User: The target is the ribonuclease P protein component from the Patescibacteria group.

Target sequence: MLPRVNRLNKQKDFEAVFSRGKLKQDSFLLVRGLPNTYEFSRFGFIVSTRVSKKAVARNRLRRQMSEIIRINLKRIKKGFDIVLAARAKLVGVSYKEMEDVLLGLLKNMNIYV

Starting antibody Fv, with chains H: and L: each numbered sequentially: VH: QVQLVQSGAEVKKPGASVKVSCKASGYTFTDYYMHWVRQAPGQGLEWIGKIDPEDGETHFNQKFEDRATLTVDRSTSTVYMELSSLRSEDTAVYYCAKRQYGALDYWGQGTTVTVSS VL: DIQMTQSPSSLSASVGDRVTITCRTSGNIYGNLAWYQQKPGKAPKLLIYNADWLEDAVPSRFSGSGSGTDYTLTISSLQPEDFATYYCQHGDINSGTFGGGTKVEIK

Co-folded model of the target and the binder:
């Protein structure tokens, strides 16, 4: 899946991104991006029970978002901590539609080329 | 099952100090900041400060910086808030609260501190 | 530090009413805003974080909105258990400024 160096692991790192990260969102996804001090970007994925009560469904959405990032990693700017959070409307959206929304938000944030 | 259990009510005289404990359970204690908030009778919520339980690093509201001390005992998953040089204006309910995603998602039950002659 | 101005300071409403509470900030907080409910003698309870994300187990009649410096908490149909004081908070990592609160009372 996503390489280990590109994973946002610590809860306190999520806090920094939530507190001070630049926000872009629509009805499907929320994205926050915060410059870091590394030569690589790190990604965190949030799918709450408000999106789906089924753990299997939540894990599937996380894996889909992670895979979209992995495949497009070379087109995403380095040096950012990025949190991607699903909203309820993302449930039932095709993989291609999810990719378009996700990459579109990163482009609007000026971190995807 | 996240729980924050605080120590009991305190009655103090002006000039004394008070130390309130907050024992955490149900989550990885060192992964999340712990905040302290107080509320004077009939008043709003006032942020005191926070501590990182992993390394003990703190940040305070400037109003309290000279009188408040936050410490942690990682072996018991407990945070302590000490407020010195107490005045009657320090009479309040003191809360600890866990932070996640830019908010205080779990709160202790509160500790009433009464400062009176 | 960002100042938080909450209005109104109190309001009276009936069960079933739509209630709107506002929180204005002295500078852009980029949606980093939480809403809390507090009943007398109880600790505050988180309702909404990140401006419009409902905390788990919070009823869907609660909603948040806003961006920049203007944020709103809405209760679409007030219930008896919703009579309480509501606070907004800027979720900065190194501070935690609260609004002055809004007391919602039964008419």
């Amino acid at each position: 899946m996503l390489p280990r160096v590109n994973r946002l692991n610590k809860q306190k790192d999520f806090e920094a991104v939530f507190s001070r990260g630049k926000l872009k969102q629509d009805s499907f996804l929320l994205v926050r991006g915060l410059p870091n001090t590394y030569e690589f970007s790190r990604f965190g994925f949030i799918v709450s029970t408000r999106v789906s009560k089924k753990a299997v469904a939540r894990n599937r959405l996380r894996r889909q978002m992670s895979e979209i990032i992995r495949i497009n990693l070379k087109r995403i700017k380095k040096g950012f901590d990025i949190v991607l959070a699903a909203r309820a409307k993302l449930v039932g959206v095709s993989y291609k539609e999810m990719e378009d929304v996700l990459l579109g938000l990163l482009k609007n944030m000026n971190i995807y080329v | 099952q996240v729980q924050l259990v605080q120590s009991g009510a305190e009655v103090k005289k002006p000039g004394a100090s008070v130390k309130v404990s907050c024992k955490a359970s149900g989550y990885t204690f060192t992964d999340y900041y712990m905040h302290w908030v107080r509320q004077a009778p009939g008043q709003g919520l006032e942020w005191i400060g926070k501590i990182d339980p992993e390394d003990g690093e703190t940040h305070f509201n400037q109003k309290f910086e000279d009188r408040a001390t936050l410490t942690v005992d990682r072996s018991t998953s407990t945070v302590y808030m000490e407020l010195s040089s107490l005045r009657s204006e320090d009479t309040a309910v003191y809360y600890c609260a866990k932070r996640q995603y830019g908010a205080l998602d779990y709160w202790g039950q509160g500790t009433t501190v009464t400062v009176s002659s | 530090d960002i100042q938080m101005t909450q209005s109104p300071s109190s309001l009276s409403a009936s069960v079933g009413d739509r209630v709107t509470i506002t929180c204005r900030t002295s500078g852009n907080i980029y949606g980093n805003l939480a809403w809390y409910q507090q009943k007398p003698g109880k600790a505050p309870k988180l309702l909404i974080y990140n401006a419009d994300w409902l905390e788990d187990a919070v009823p869907s009649r609660f909603s948040g909105s806003g961006s920049g410096t203007d944020y709103t908490l809405t209760i679409s149909s007030l219930q008896p258990e919703d009579f309480a004081t509501y606070y907004c908070q800027h979720g900065d990592i190194n501070s935690g400024t609260f609004g002055g609160g809004t007391k919602v009372e039964i008419k």

Advisor: All structures and binding outcomes here are computed predictions, and none has been measured.

User: If H:Y33D+H:G102Y were built, would it beat the starting sequence?

Advisor: Probably not; it is predicted to fall far short. In the parent sequence, H:Tyr33 in CDR-H1 lies against target Lys12, and the backbone of H:Gly102 in CDR-H3 hydrogen-bonds to target Glu15. The variant finds no reliable pose, perhaps because aspartate loses the ring's packing or tyrosine crowds the glycine's space.

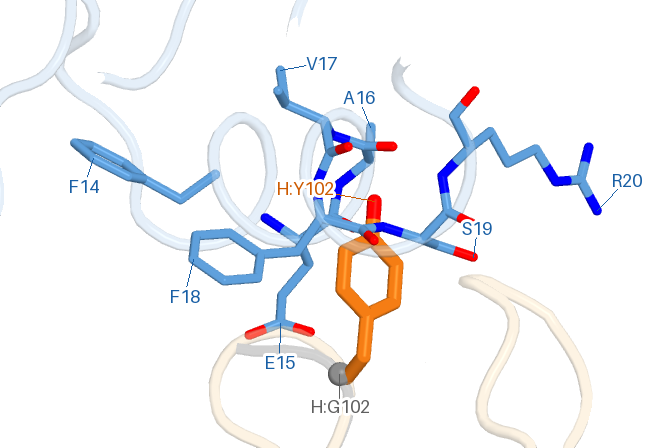
H:G102Y overlaid on the parent pose near target Glu15, Phe18 and Ser19, with the old side chain gray, the new orange and the target blue. The close-ups each come from a single predicted structure, whose polar contacts are dashed; the text counts only contacts that most of the models share.

User: Is L:W53F+L:G96V a stronger or weaker binder?

Advisor: Much stronger, by prediction, so it becomes the parent sequence. In CDR-L2, L:Trp53 rests on target Phe18, Leu30 and Ala85. The smaller phenylalanine keeps Leu30 and Ala85 and trades Phe18 for Arg87, possibly a snugger fit. H:Tyr33 also gains contact with target Glu15. L:96 makes no lasting target contact before or after, but could shape CDR-L3, so the credit cannot be assigned.

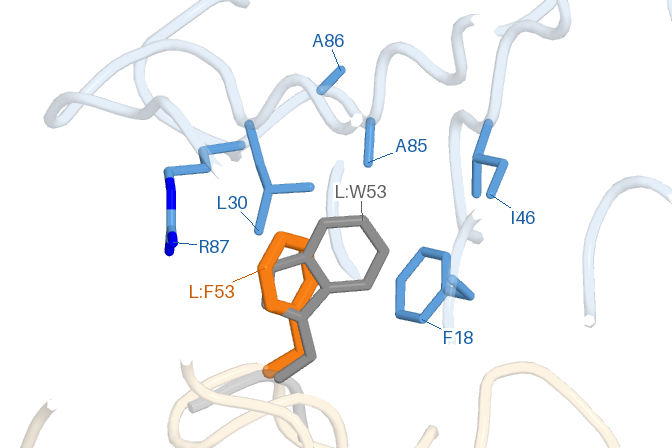
L:W53F among target Phe18, Leu30, Ala85 and Arg87.

User: Does H:Q100E+L:D52K hold onto the target as well as before?

Advisor: No, it is predicted to hold far less well. H:Gln100 only grazes target Gln11 and Glu15, while L:Asp52 forms a salt bridge with target Arg87. Both edits could bring like charges together, which may explain why no dependable pose emerges.

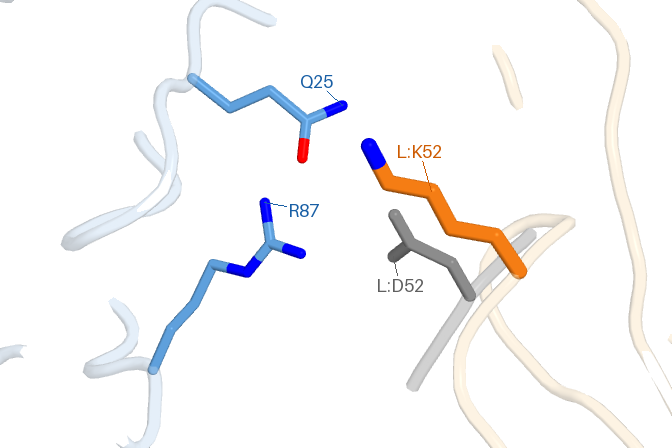
L:D52K beside target Gln25 and Arg87.

User: Could H:Y101D+L:L54V boost affinity?

Advisor: No, it is predicted to reduce binding sharply. H:Tyr101 nestles against target Phe14, Phe18 and Ile46, its backbone bonded to Glu15, and L:Leu54 leans on target Arg50. The variant's placement is uncertain. Aspartate seems poorly suited to that hydrophobic patch, though the shorter valine may contribute.

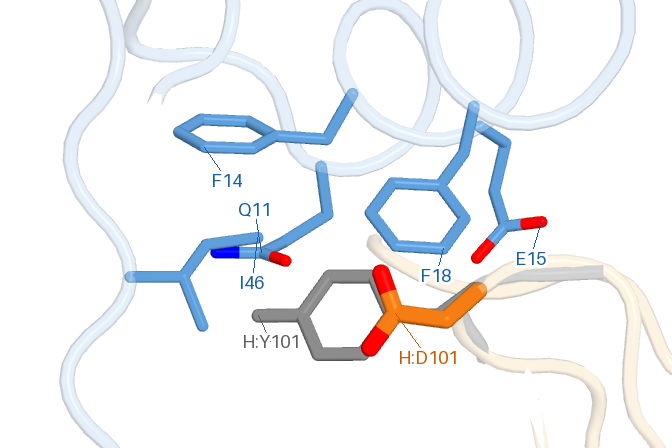
H:Y101D overlaid on the parent pose by target Phe14, Phe18 and Ile46.

User: Is L:D52E+L:G91L a weaker or stronger partner?

Advisor: Far weaker, the prediction suggests, with no convincing pose. Glutamate keeps the charge of L:Asp52, but its extra length may misalign the bridge to target Arg87. Alternatively, leucine may not fit where L:Gly91 brushes target Ser19.

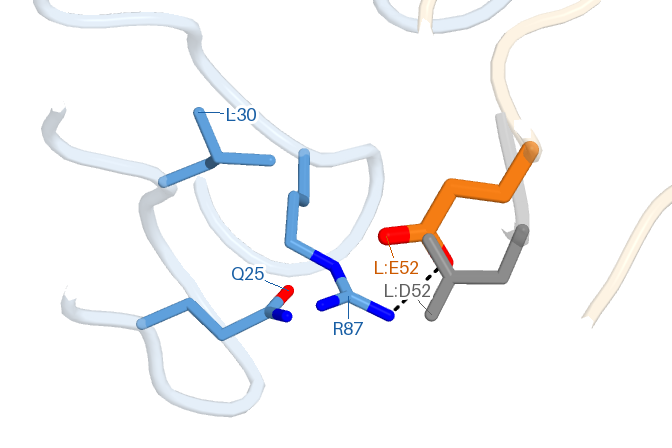
L:D52E near target Gln25, Leu30 and Arg87.

User: Would L:Y30H+L:L54S beat the parent sequence?

Advisor: Probably not; it is expected to fall short. L:His30 in CDR-L1 keeps the tyrosine's backbone hydrogen bond to target Arg32, and L:Ser54 still touches target Arg50. The contacts do not explain the drop, though serine offers less nonpolar surface than leucine.

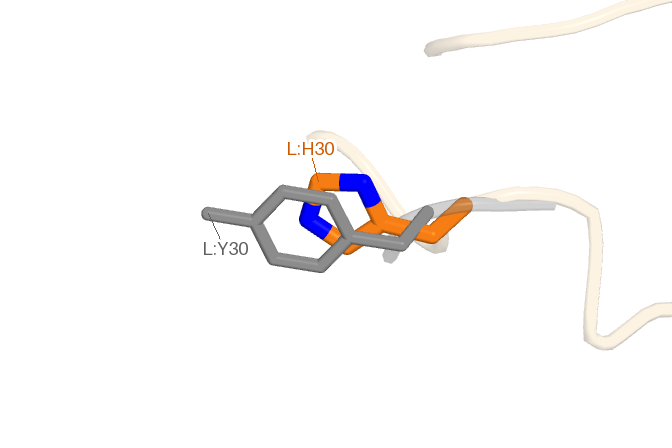
L:Y30H, with no target residue close enough to be drawn.

User: Is H:D31F+H:G102I stronger or weaker?

Advisor: Much weaker in the prediction. H:Asp31 sits against target Gln11, and H:Gly102 bonds through its backbone to target Glu15. With bulky hydrophobic residues at both sites, no pose is trustworthy. A second setback involving H:102 hints that it has little room.

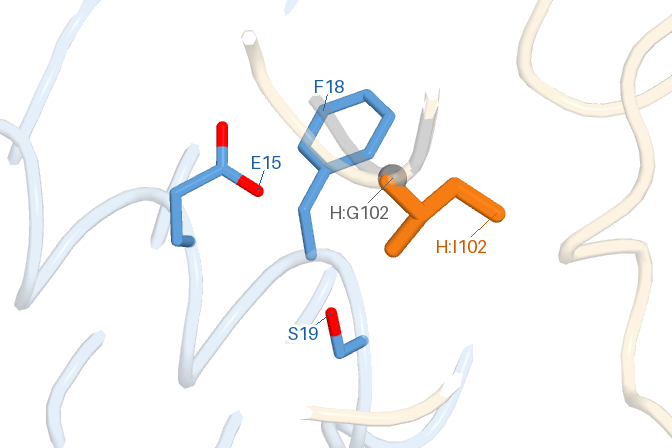
H:G102I overlaid on the parent pose near target Glu15, Phe18 and Ser19.

User: Does H:Y32H+L:L54N hold on as well as before?

Advisor: No, its predicted hold is weaker. H:His32 meets target Gln11 as the tyrosine does, and L:Asn54 stays against target Arg50. However, the framework residue L:Val58 loses its backbone hydrogen bond to Arg50, so leucine at L:54 may help seat this stretch.

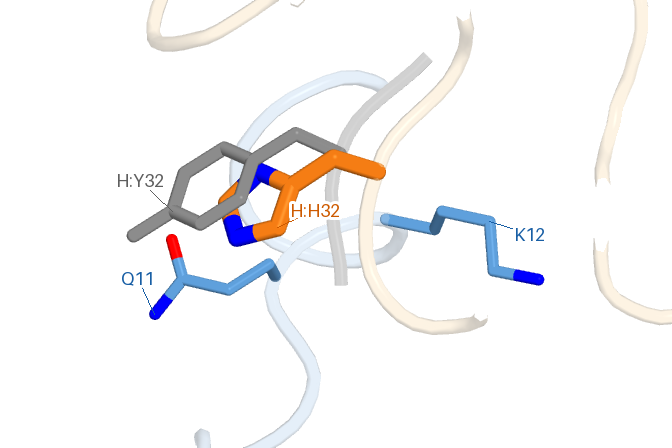
H:Y32H beside target Gln11 and Lys12.

User: Could H:Q100K+L:N32E boost binding?

Advisor: No, it is expected to weaken binding greatly, leaving no credible pose. H:Gln100 skims target Gln11 and Glu15, and L:Asn32 skims target Phe18, Ser19 and Arg32. Such light contacts explain little. Both charges at H:100 accompany large losses, so simple repulsion seems an incomplete explanation.

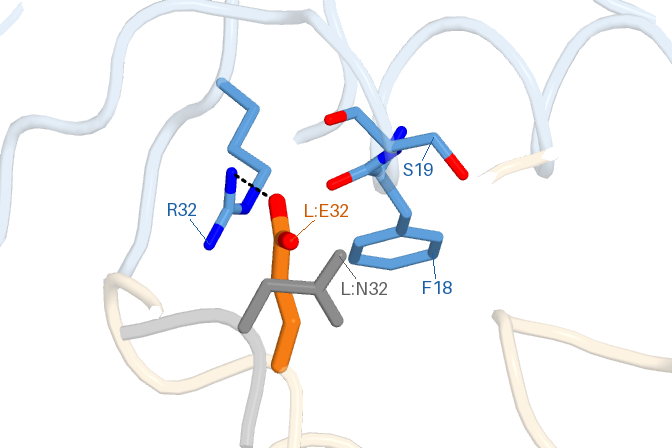
L:N32E near target Phe18, Ser19 and Arg32.

User: Is L:Y30F+L:N94G a weaker or stronger partner?

Advisor: Much weaker, it appears from the modelling, with no settled pose. L:Tyr30 bonds to target Arg32 through its backbone, which phenylalanine could also do, and L:Asn94 hardly reaches target Arg20. The contacts leave this unexplained, although glycine might loosen CDR-L3.

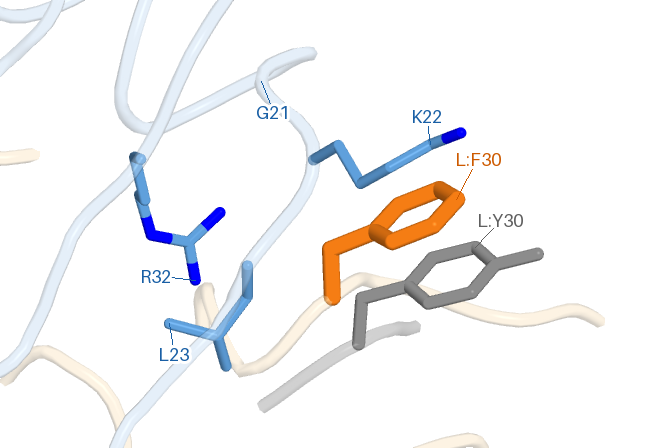
L:Y30F near target Lys22, Leu23 and Arg32.

User: If H:E54R+L:N32L were built, would it beat the parent sequence?

Advisor: Probably not; it is predicted to fall well behind and cannot be placed reliably. H:Glu54 in CDR-H2 forms a salt bridge with target Lys12, which arginine would be expected to repel. Leucine also removes the small polar amide of L:Asn32 near target Ser19 and Arg32.

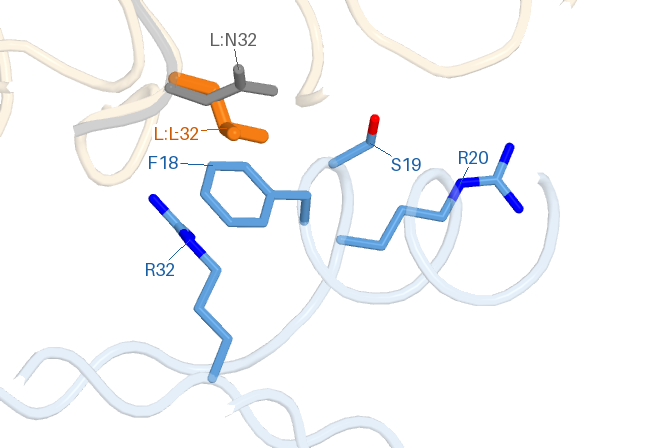
L:N32L overlaid on the parent pose by target Phe18, Ser19 and Arg32.

User: Is H:G102R+L:Y30V stronger or weaker?

Advisor: Far weaker by prediction, and it docks differently. The backbone bonds from H:102 to target Glu15 and from L:30 to target Arg32 disappear. Instead, H:Arg102 bonds through its backbone to target Asp100 and touches Val101, while L:Val30 meets target Gln25, Asp26 and Ser27. Arginine may be too large for the original site.

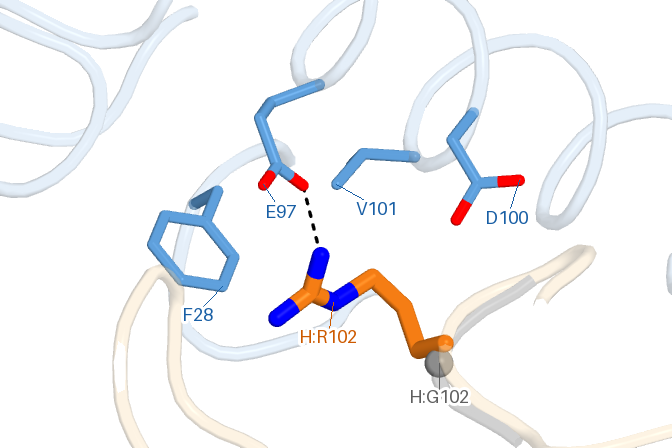
H:G102R, with the parent laid onto the variant's pose, near target Phe28, Glu97, Asp100 and Val101.

User: Does L:Y30E+L:E55Q hold on as well as before?

Advisor: Yes, and it is predicted to hold better, becoming the parent sequence. L:Glu30 keeps the backbone bond to target Arg32 and adds a hydrogen bond to the backbone of target Leu23, for which a carboxylate is a good acceptor. L:Gln55 preserves the glutamate's backbone bond to target Arg50, and L:Ile93 gains packing against target Ser19. The added bond plausibly helps, but neither edit is tested alone.

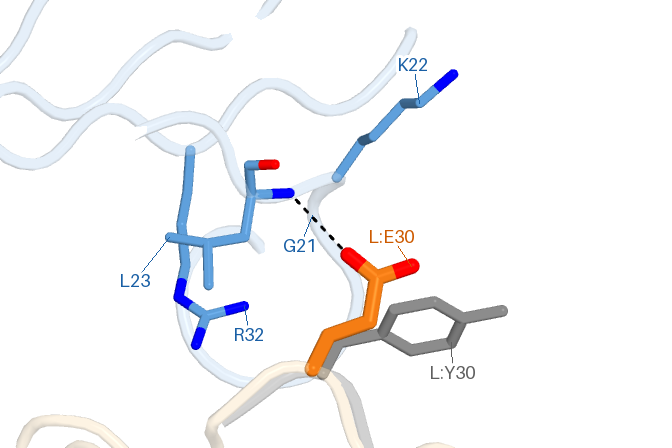
L:Y30E near target Lys22, Leu23 and Arg32.

User: Could H:D52E+L:F53G boost affinity?

Advisor: No, a steep loss is expected, and no clear pose remains. H:Asp52 rests against target Lys12 in a salt bridge that a longer acid might distort. Glycine removes the ring with which L:Phe53 covers target Leu30, Ala85 and Arg87, probably leaving a gap.

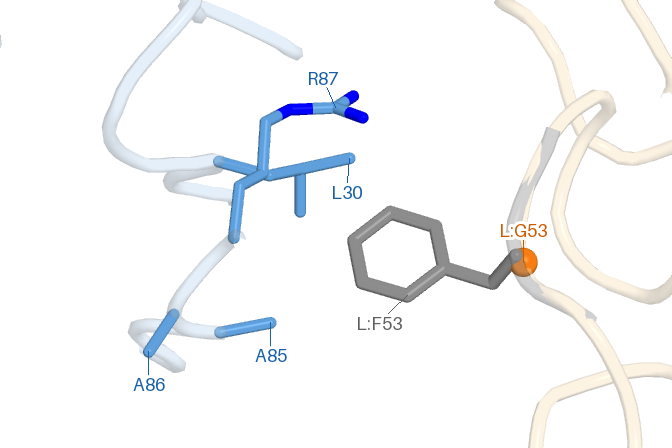
L:F53G overlaid on the parent pose by target Leu30, Ala85 and Arg87.

User: Is H:G102E+L:D56Y a weaker or stronger partner?

Advisor: Far weaker, the prediction indicates, without a well-defined pose. Glutamate adds bulk and like charge where H:Gly102 bonds to target Glu15, and tyrosine may disrupt the hydrogen bond from L:Asp56 to target Thr49. Every replacement of H:Gly102 fares badly whatever its chemistry, suggesting a need for glycine's size or flexibility, though each comes with another edit.

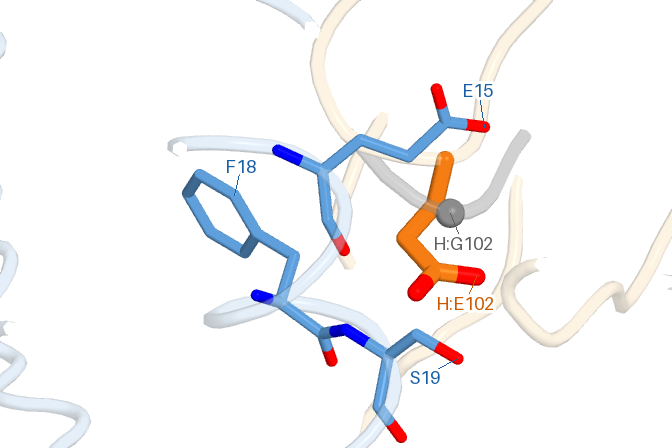
H:G102E near target Glu15, Phe18 and Ser19.

User: Which design is best overall?

Advisor: The one carrying L:Y30E+L:W53F+L:E55Q+L:G96V, with the heavy chain unchanged. Its interface is modelled with confidence, and it is predicted to bind far better than the start.

Final sequence: VH: QVQLVQSGAEVKKPGASVKVSCKASGYTFTDYYMHWVRQAPGQGLEWIGKIDPEDGETHFNQKFEDRATLTVDRSTSTVYMELSSLRSEDTAVYYCAKRQYGALDYWGQGTTVTVSS VL: DIQMTQSPSSLSASVGDRVTITCRTSGNIEGNLAWYQQKPGKAPKLLIYNADFLQDAVPSRFSGSGSGTDYTLTISSLQPEDFATYYCQHGDINSVTFGGGTKVEIK

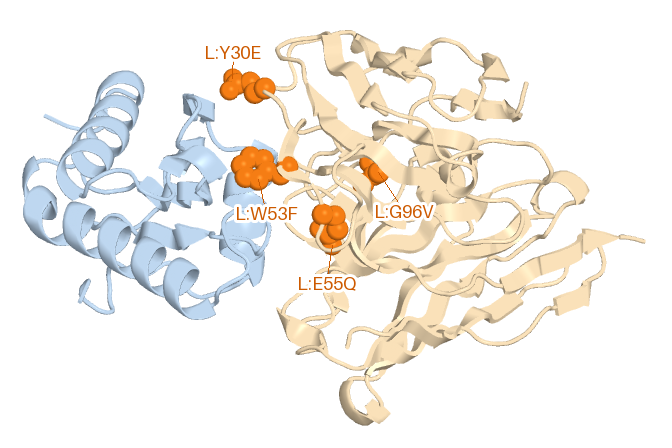
The whole final complex, with the target pale blue, the binder pale orange and the changed side chains as orange spheres.

User: What does this target want from a binder?

Advisor: The predictions favor aromatic rings on its hydrophobic surfaces: H:Tyr101 against target Phe18 and Ile46, and L:Phe53 against target Leu30 and Ala85. Charged partners surround them, with H:Asp52 and H:Glu54 facing target Lys12, H:Arg99 facing Glu15, L:Asp52 facing Arg87 and L:Asp92 facing Arg20. The predictions also favor glycine at H:102, glutamate at L:30 to reach the backbone of target Leu23, and L:Leu54 and L:Asp56 beside target Arg50 and Thr49.

They disfavor reversing or lengthening the salt-bridging acids, removing those rings, enlarging H:Gly102 or L:Gly91, and replacing the lightly contacting H:Gln100 or L:Asn32. Because every design pairs its edits, each preference remains an inference.